# Side-chain edits in a minibinder against MiaB

The target was the bacterial (dimethylallyl)adenosine tRNA methylthiotransferase MiaB.

Target sequence: MRRNYDTSFYRNLINKIIAAVEDVAIGIDVMVGFPGEGTNEFNNTVRFLESLPVAYIHIFPYSERPNTAAANIHPKINVKTKKERALFLKKINELKRMQFARRFLGKELFVLVENTKDKKTRLLKGVSQNYLPVLLENCDQSFVNKIVAVRVQKLEEGKLYGKIVS

Starting binder sequence: MFYVLHIYPGSSSFPPYPESKIKVKVKRPFKPREVTITADGDDFDPSDDLPDAIVEEILEAVEELKRS

Folding the sequences together gives this model.
């Protein structure tokens, strides 16, 4: 038990961090397709992740090391199942990222303006202090590499839009 | 000031695997500077409140990042 932390431990830790660090964005790594991950174990992981107040999830597939004890105890998960589980968790991540972004509608963020444009909208991109990507509606090249105050205007098709406020 | 934390759990499921370390990366806005906290459960008495200890290290990391 001391070497393998359970979901109750991580939930407790995350809640304590949120209470202690105001306006924190928390992300968590999640492994899929590990030996012994059956349907029940995966469903438990899904329910756990859905309950967590995290801003995003980073999903990575299990990569087997030679002659590990886990590899000898449990059968391998086939590649198709691993892919399906990863895709399912990616959808959960999209919902969490959208929920986190929605919290900032109508608010101001500090945004570092990047020297790249969104392919569809042709708007300059920026990244906020809490790592939210923002498309900048009233921004020209003179702002590139500057940190600007931005009022978040809308969230459309999973993208935040904002205007520089001065 | 906003901070981004990334938690690297030793296992996301049951049963246990040999990963016993908890890593937390604390990142400040707009700079690629970060502080990494590693908590090894094997170095702690089971009765210790490891989450409280990790939170105190996170708060120290936040203060360090403010000064840099």
């Amino acid at each position: 038990m001391r070497r393998n932390y359970d979901t109750s431990f991580y939930r407790n830790l995350i809640n304590k961090i949120i209470a202690a660090v105001e306006d924190v964005a928390i992300g968590i790594d999640v492994m899929v397709g590990f030996p012994g991950e059956g349907t029940n174990e995966f469903n438990n992981t899904v329910r756990f992740l859905e309950s967590l107040p995290v801003a995003y999830i980073h999903i990575f597939p299990y990569s087997e090391r030679p002659n590990t004890a886990a590899a000898n105890i449990h059968p391998k998960i086939n590649v198709k199942t691993k892919k399906e589980r990863a895709l399912f968790l990616k959808k959960i991540n999209e919902l969490k990222r959208m929920q986190f972004a929605r919290r900032f509608l109508g608010k101001e963020l500090f945004v570092l303006v990047e020297n790249t444009k969104d392919k569809k909208t042709r708007l300059l991109k920026g990244v906020s202090q809490n790592y939210l990507p923002v498309l900048l509606e009233n921004c020209d090249q003179s702002f590139v590499n500057k940190i600007v105050a931005v009022r978040v205007q809308k969230l459309e098709e999973g993208k935040l839009y904002g205007k520089i406020v001065s | 000031m906003f901070y981004v934390l990334h938690i690297y759990p030793g296992s996301s499921s049951f049963p246990p695997y040999p990963e016993s370390k908890i890593k937390v990366k604390v990142k400040r806005p707009f700079k690629p500077r970060e502080v990494t906290i590693t908590a090894d459960g094997d170095d702690f008495d089971p009765s210790d409140d490891l989450p409280d200890a990790i939170v105190e290290e996170i708060l120290e990391a936040v203060e360090e990042l403010k000064r840099s």

All structures and binding outcomes described here were computed, and none was measured.

## The first strand and its flanking loops

With p.Val4Gln/p.Pro29Ala (design 1), the complex was predicted to be more tightly bound than the starting baseline. In the binder's first strand, Val4 had rested against target Asn130 and Tyr131. Gln4 kept the Tyr131 contact and, as the pose shifted, hydrogen-bonded to target Tyr56, which valine's side chain cannot do. Loop residue 29 met target Gln129 as either proline or alanine. The new bond may have helped, although the edits were not separated. Both entered the baseline.

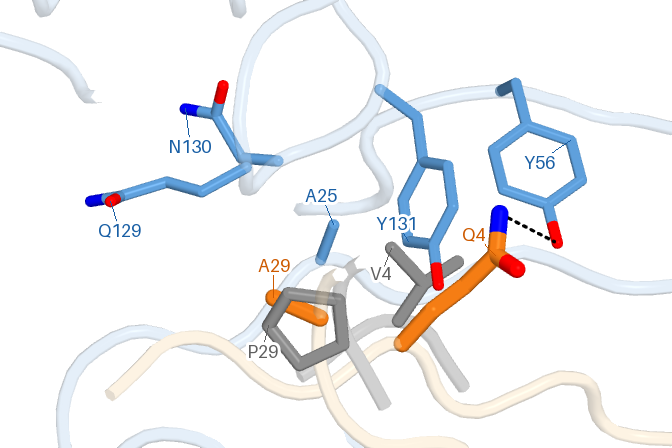
Close-up of p.Val4Gln/p.Pro29Ala with target Tyr56, Gln129, Asn130 and Tyr131, showing old side chains in gray, new ones in orange and target residues in blue. In every panel, a dashed line is a polar contact in that particular model; the text goes by what most predictions agree on, which may be fewer bonds.

The p.Tyr3Phe/p.Leu5Phe/p.Tyr17Phe/p.Phe44Tyr variant (design 2) was predicted to bind less well and was dropped. Binder strand positions 3 and 5 kept their backbone pairing, and Phe5 added target Val21 to leucine's partners, Ile17 and Val24. In the binder's loops, Phe17 traded target Phe60 for Asp29 and Val30, while Tyr44 only grazed target Arg3. Binder Gln4 lost its bond to target Tyr56, a possible cost that could not be traced to one edit.

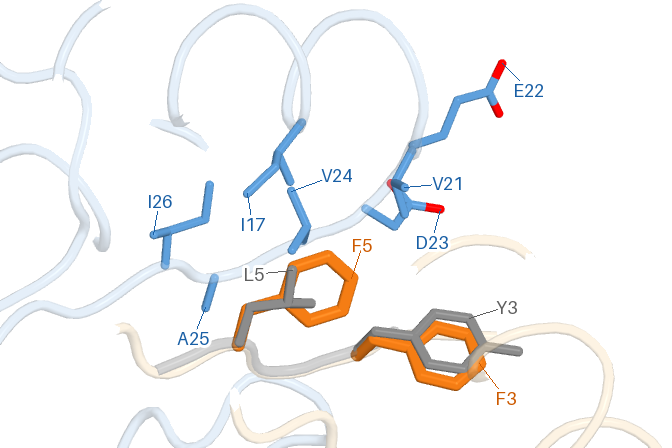
The p.Leu5Phe/p.Tyr3Phe edits beside target Ile17 and Val21 through Ile26.

Design 3 examined p.Phe2Leu/p.Phe30Tyr/p.Asp45Glu/p.Leu59Phe. Predicted binding was greatly diminished, and the binder could not be placed reliably. Its loop residue Phe30 had occupied a largely nonpolar site formed by target Phe110, Leu112, Ser128, Gln129 and Ile147, where an added hydroxyl might be hard to accommodate. However, binder Phe2 had also touched target Phe104, and helical Leu59 target Ala20, so the cause remained open. Binder Asp45 had made no lasting contact.

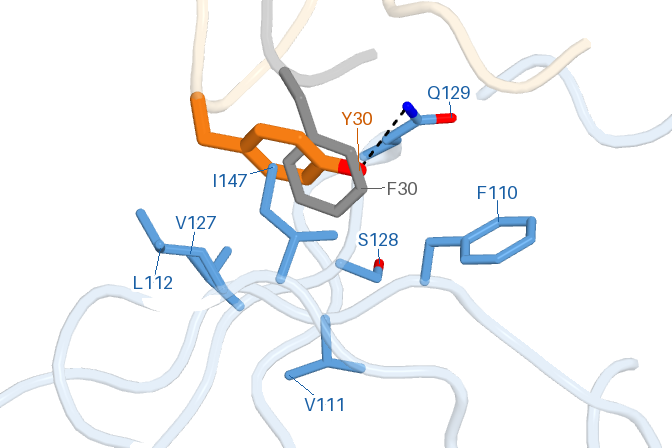
The p.Phe30Tyr edit with target Phe110, Val111, Leu112, Ser128, Gln129 and Ile147.

The effect of p.Phe2Lys/p.Pro16Phe/p.Pro51Ala (design 4) was an improvement in predicted target engagement. Binder loop residue Pro16 had only skimmed the target, whereas Phe16 lay against target Met31, Phe34, Pro35, Tyr62 and Ala70. Burial of this ring plausibly outweighed the losses elsewhere: binder Lys2 gave up phenylalanine's broad contacts for a slight touch on target Asp23, and helical Ala51 kept target Leu13 and Lys16 but released Phe9. All three edits joined the baseline.

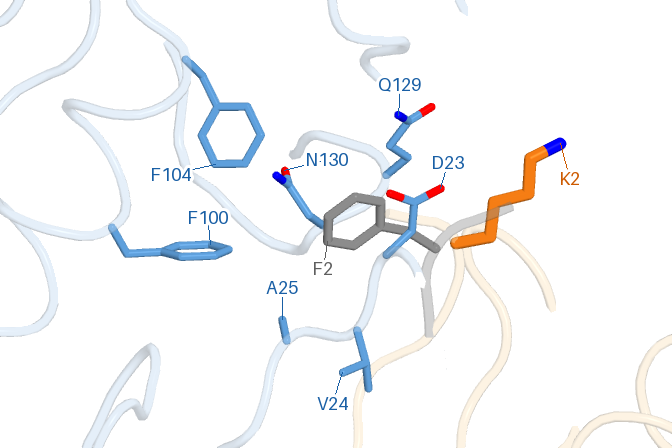
The p.Phe2Lys edit near target Asp23, Val24, Phe104, Gln129 and Asn130.

With p.Tyr3Phe/p.Tyr17Lys (design 5), the modelled complex seemed far more loosely bound. Binder Tyr17 had contacted target Val30, Met31 and Phe60 and hydrogen-bonded to the Met31 backbone, but the flexible Lys17 found no stable partner. Binder Phe3 gained target Val21 while losing its backbone bond to Asp23, and binder Ile7 lost its backbone bond to target Asp29. Fraying at both ends of the strand pairing may have contributed.

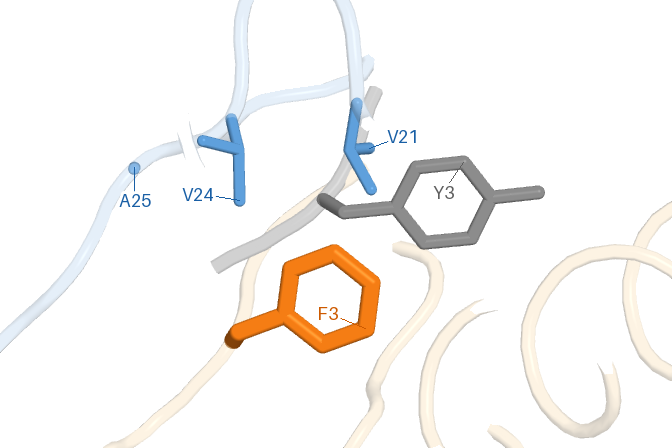
The p.Tyr3Phe edit with target Val21, Val24 and Ala25, the old binder overlaid on the new pose.

The p.Leu5Val/p.Phe14Tyr/p.Tyr17Lys variant (design 6) showed neither gain nor loss in predicted binding, and the baseline stood. Binder Val5 preserved leucine's nonpolar contacts and backbone bonds. Binder Tyr14 moved from target Thr7 and Tyr10 to Met31 and Phe34, hydrogen-bonding to the Met31 backbone, while Lys17 made only glancing contact. Tyr14 may thus have replaced the role of Tyr17, and lysine at position 17 was evidently tolerable in this context.

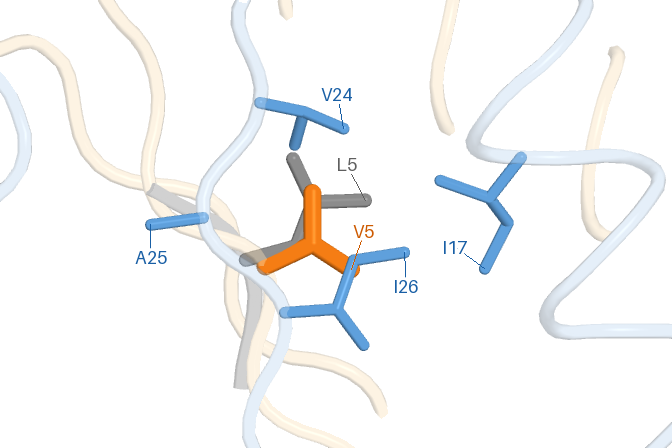
The p.Leu5Val edit beside target Ile17, Val24, Ala25 and Ile26.

## The paired strands and the binder helix

Design 7 examined p.His6Tyr/p.Phe44Gln/p.Ala51Asp. Predicted binding was sharply reduced, with no dependable binding mode. Binder His6 had lain over target Gly27 and Ile28 and hydrogen-bonded to both Asp29 and Tyr56, an arrangement that a longer tyrosine probably could not reproduce. Binder Asp51 also introduced charge where alanine had touched target Leu13, and Gln44 removed a loop aromatic with little target contact. Their contributions could not be distinguished.

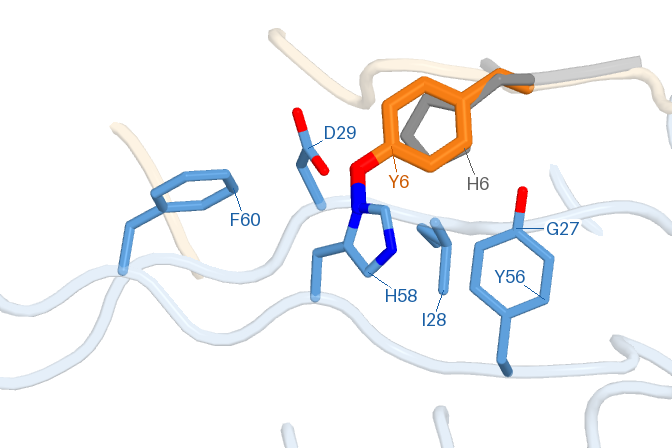
The p.His6Tyr edit with target Gly27, Ile28, Asp29, Tyr56, His58 and Phe60.

The effect of p.Met1Lys/p.Tyr3Asn/p.Gly10Glu (design 8) was a large fall in predicted engagement. Binder Asn3 lost the backbone bonds to target Asp23 and Ala25, consistent with asparagine's low strand propensity. Binder Gly10 had bonded through its backbone to target Tyr10, whereas Glu10 merely brushed target Arg2, perhaps because this loop needed glycine's flexibility. The pose moved, bringing binder Lys1 onto target Tyr131 and breaking the bond from binder His6 to target Asp29.

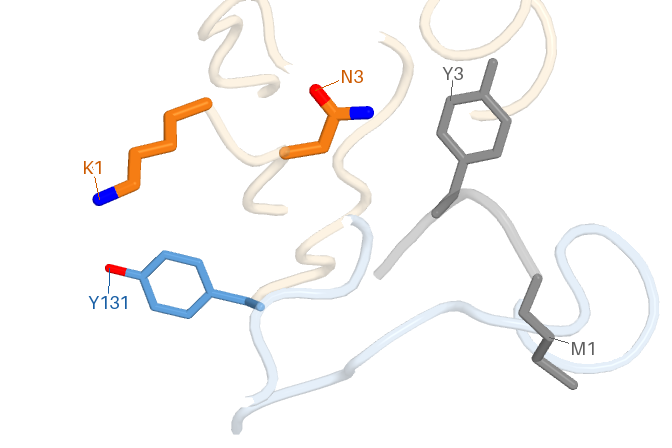
The p.Tyr3Asn/p.Met1Lys edits with target Tyr131, the old binder overlaid on the new pose.

With p.Tyr3Val/p.Pro9Lys/p.Phe30Leu (design 9), the complex was predicted to be much more loosely bound. Binder Val3 took over the former partners of Leu5, target Ile17, Val24, Ala25 and Gly27, suggesting that the strand had slipped by two residues. Binder Lys9 met target Phe34 in place of proline's partners Tyr10, Ile28 and Asp29. The smaller binder Leu30 no longer reached target Phe110, Val111 or Ser128. Both the slippage and the underfilled site were plausible costs.

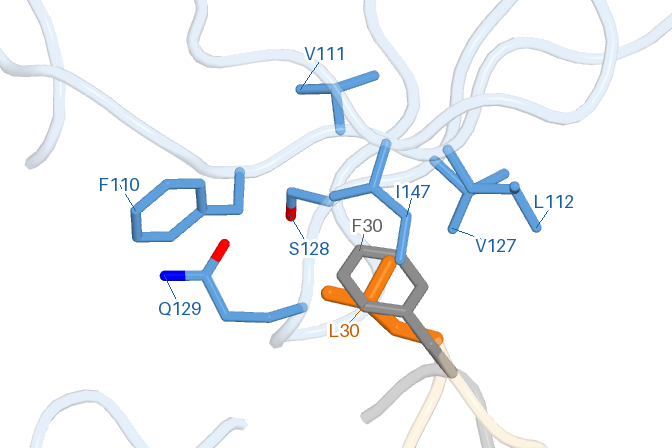
The p.Phe30Leu edit among target Phe110, Val111, Leu112, Ser128, Gln129 and Ile147.

The p.Lys2Glu/p.Arg28Met/p.Ala51Leu/p.Asp52Tyr variant (design 10) was predicted to bind far less well and was set aside. Binder Glu2 placed a negative charge near target Asp23, and helical Tyr52 replaced aspartate's salt bridge to target Lys16 with simple contact. Binder Leu51 additionally reached target Phe9 and Asn12, while position 28 remained marginal. Poorer charge pairing at two sites probably outweighed the added packing.

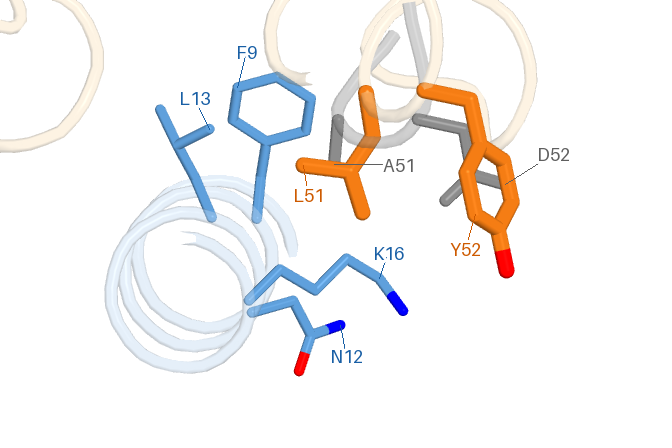
The p.Ala51Leu/p.Asp52Tyr edits facing target Phe9, Asn12, Leu13 and Lys16.

Design 11 examined p.Met1Gln/p.Tyr3Trp/p.Leu5Ile/p.Gly41Pro. Predicted binding was essentially unaffected, and the edits were not retained. Binder Trp3 and Ile5, both suited to strands, preserved the backbone pairing. Ile5 matched leucine's contacts, and Trp3 added target Val21 and Val24. Binder Gln1 stayed peripheral, while loop residue Pro41 lost glycine's backbone bond to target Tyr5. These changes were either minor or mutually offsetting.

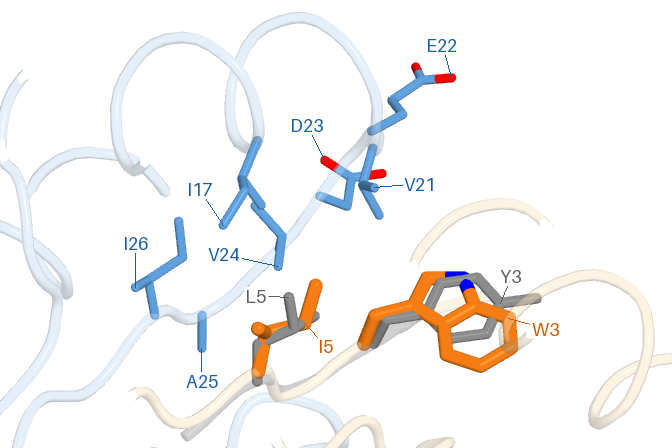
The p.Leu5Ile/p.Tyr3Trp edits alongside target Ile17 and Val21 through Ile26.

The effect of p.Gln4Tyr/p.Ile22Val/p.Val55Ile (design 12) was reduced predicted engagement. Binder Tyr4 lay against target Ala25 and Tyr131 but lacked glutamine's bond to Tyr56. In the binder's second strand, the shorter Val22 lost target Phe9, while helical Ile55 gained target Leu13 and Ile17. Binder Phe30 also withdrew from target Val111 and Leu112, so extra bulk on the helix apparently failed to offset losses elsewhere.

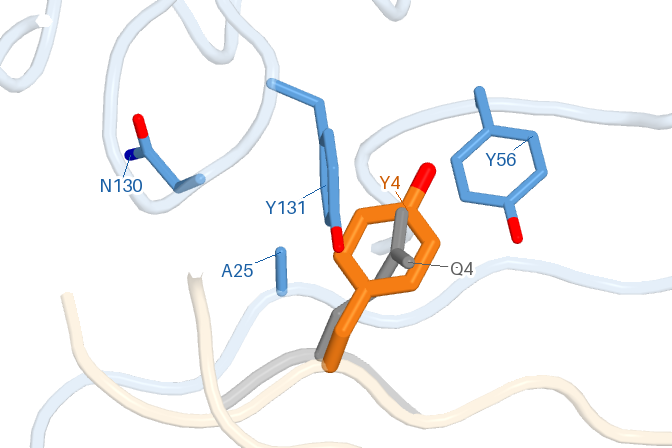
The p.Gln4Tyr edit with target Ala25, Tyr56, Asn130 and Tyr131.

With p.Tyr8Arg/p.Val62Phe (design 13), the modelled complex seemed much more loosely bound. Binder Arg8, like tyrosine, touched target Asp29, but formed no salt bridge despite the opposite charges. Helical Phe62 lost valine's faint contact with target Val21. The pose changed, separating binder His6 and Ile7 from target Ile28. Contacts at the edited positions did little to explain so large a decline.

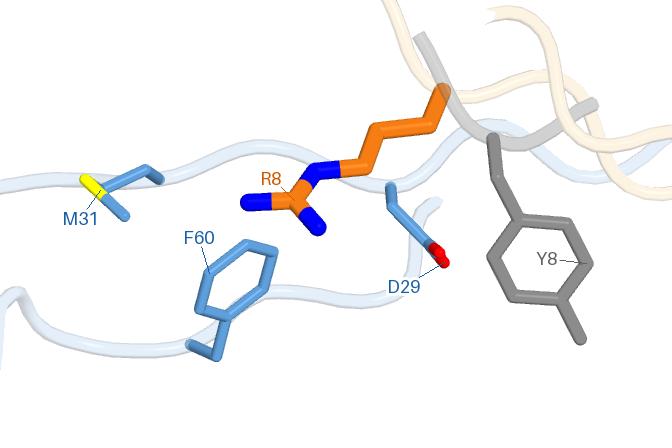
The p.Tyr8Arg edit near target Asp29, Met31 and Phe60.

## The binder loops and second strand

The p.Phe16Met/p.Asp42Tyr variant (design 14) was predicted to bind less well and was not kept. Binder Met16 only grazed target Met31, giving up the ring's contacts with Phe34, Pro35, Tyr62 and Ala70. Binder Tyr42 found no partner, where aspartate had lightly touched target Arg3. The result suggested that a flexible nonpolar chain could not replace the broad, rigid ring at position 16.

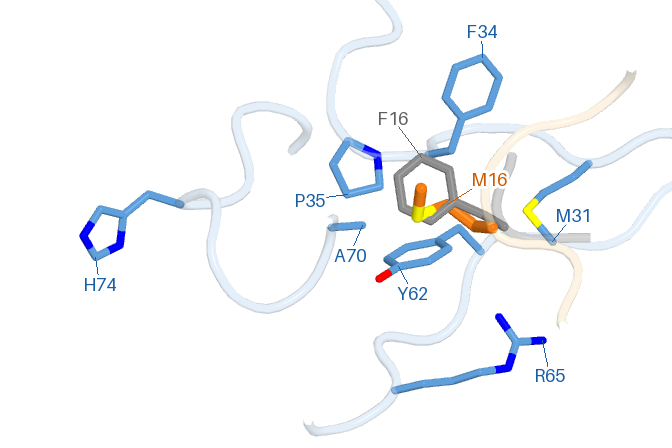
The p.Phe16Met edit with target Met31, Phe34, Pro35, Tyr62 and Ala70.

Design 15 examined p.Met1Ser/p.Ser13Asp/p.Ala29His. Predicted binding was greatly diminished. Binder loop residue Ser13 had hydrogen-bonded to target Tyr10 and the Tyr5 backbone. Asp13 lost both bonds and sat near target Asp6, where repulsion was likely. In the altered pose, binder His29 held target Gln129 more loosely than alanine had, and position 1 remained peripheral.

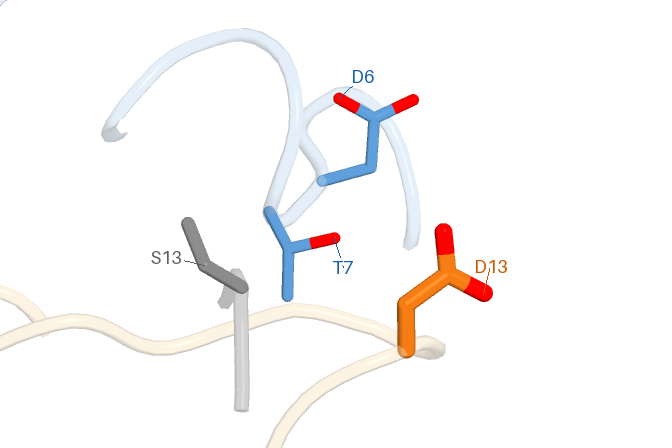
The p.Ser13Asp edit beside target Asp6 and Thr7, the old binder overlaid on the new pose.

The effect of p.Ile7Phe/p.Phe16Met (design 16) was a large reduction in predicted engagement. Binder Ile7 had nestled among target Tyr10, Ile14, Ile26 and Ile28. Phe7 kept the backbone bonds but exchanged these partners for target Leu13 as the pose shifted, and binder Met16 made no lasting contact. The decline exceeded that of design 14, which shared Met16, suggesting that the ring fitted poorly at position 7.

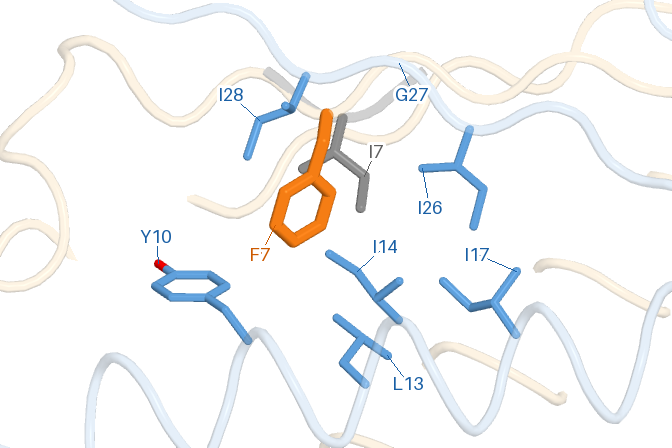
The p.Ile7Phe edit among target Tyr10, Leu13, Ile14, Ile17, Ile26 and Ile28.

With p.Phe14Tyr/p.Tyr17Lys/p.Pro18Leu/p.Arg28Asn (design 17), the complex was predicted to be more tightly bound, and all four edits entered the baseline. Binder Tyr14 met target Asn4 and Phe34, while Lys17 left the Met31 area to hydrogen-bond to the target Arg3 backbone. Binder Leu18 formed a backbone bond to target Asp6, possibly using the amide hydrogen that proline lacks. The unedited binder Phe16 now lay against target Tyr10, Ile28, Val30, Phe48 and Leu49, and binder Asn28 contacted target Gln129.

Binder Gln4 lost its bond to target Tyr56, showing that this bond was not indispensable. Because Tyr14 and Lys17 had brought no gain in design 6, the rearranged loop contacts may have depended on Leu18, although no variant isolated it.

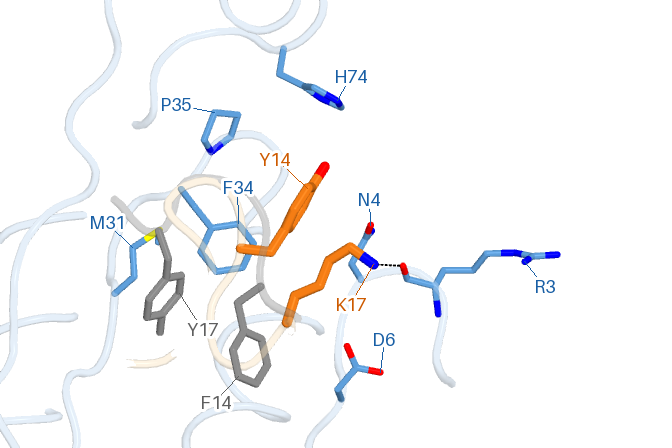
The p.Phe14Tyr/p.Tyr17Lys edits with target Arg3, Asn4, Asp6, Met31 and Phe34.

The p.Met1Ile/p.Gln4Leu/p.Phe16Arg/p.Leu50Ala variant (design 18) was predicted to bind far less well and was dropped. Binder Arg16 lost both phenylalanine's nonpolar site and its backbone pairing with target Asp6, as might be expected of a charged group in such surroundings. Binder Leu4 left target Tyr56 and Tyr131, and helical Ala50 scarcely reached target Phe9. The strand appeared to slip again, with binder Ile1 pairing with target Ala25 and binder Tyr3 with target Gly27.

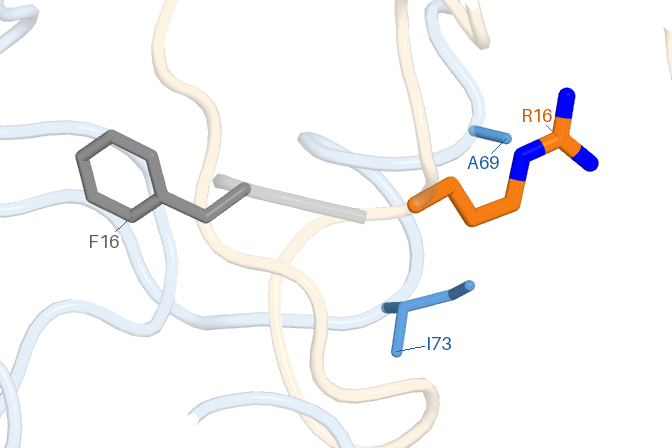
The p.Phe16Arg edit with target Ala69 and Ile73, the old binder overlaid on the new pose.

Design 19 examined p.Lys27Ala/p.Ser47Ala. Predicted binding was about the same, and the baseline was kept. In the binder's second strand, Ala27 touched target Tyr131 as lysine had, suggesting that the charge added little. Loop residue Ala47 settled more closely against target Phe9 than serine had, while binder Pro46 lost that contact.

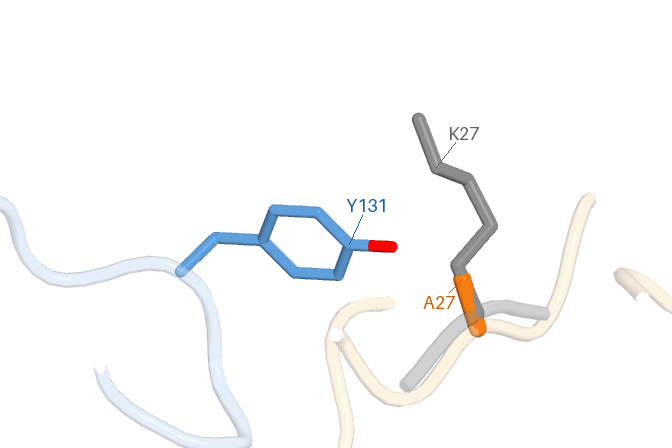
The p.Lys27Ala edit beside target Tyr131.

## The interface as a whole

Design 17 was the best overall, combining its own edits with those of designs 1 and 4. It was predicted to bind far better than the starting binder, and its interface was modelled with confidence.

Final binder sequence: MKYQLHIYPGSSSYPFKLESKIKVKVKNAFKPREVTITADGDDFDPSDDLADAIVEEILEAVEELKRS

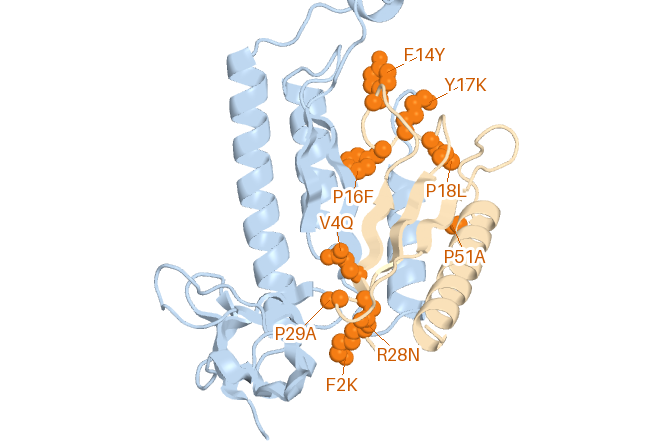
The whole final complex, with the target in pale blue, the binder in pale orange and side chains differing from the start as orange spheres.

Most edits came in groups, so preferences at single positions remained inferences. The predictions favored a binder strand paired in register with target Ala25, Gly27 and Asp29. Along it, they favored an aromatic residue at binder position 3, glutamine at 4, an aliphatic residue at 5 (leucine, valine or isoleucine), histidine at 6 to bond with target Asp29 and Tyr56, and isoleucine at 7 against target Ile14, Ile26 and Ile28.

Outside the strand, the predictions favored phenylalanine at binder positions 16 and 30, the first against target Tyr10, Val30, Phe48 and Leu49, the second against target Phe110, Leu112 and Ile147. Binder Pro9 and Gly10 suited the surface at target Tyr10, and Tyr14, Lys17 and Leu18 together engaged the target's N-terminal loop. Nonpolar binder helix residues covered target Phe9, Leu13 and Ile17, while salt bridges joined binder Lys2 to target Asp23, and binder Asp48 and Asp52 to target Lys16.

Changes to avoid, on these predictions, were acidic side chains near target Asp6 or Asp23, larger rings at binder positions 6 and 7, replacement of Phe16 or Phe30, and edits that shifted the strand register.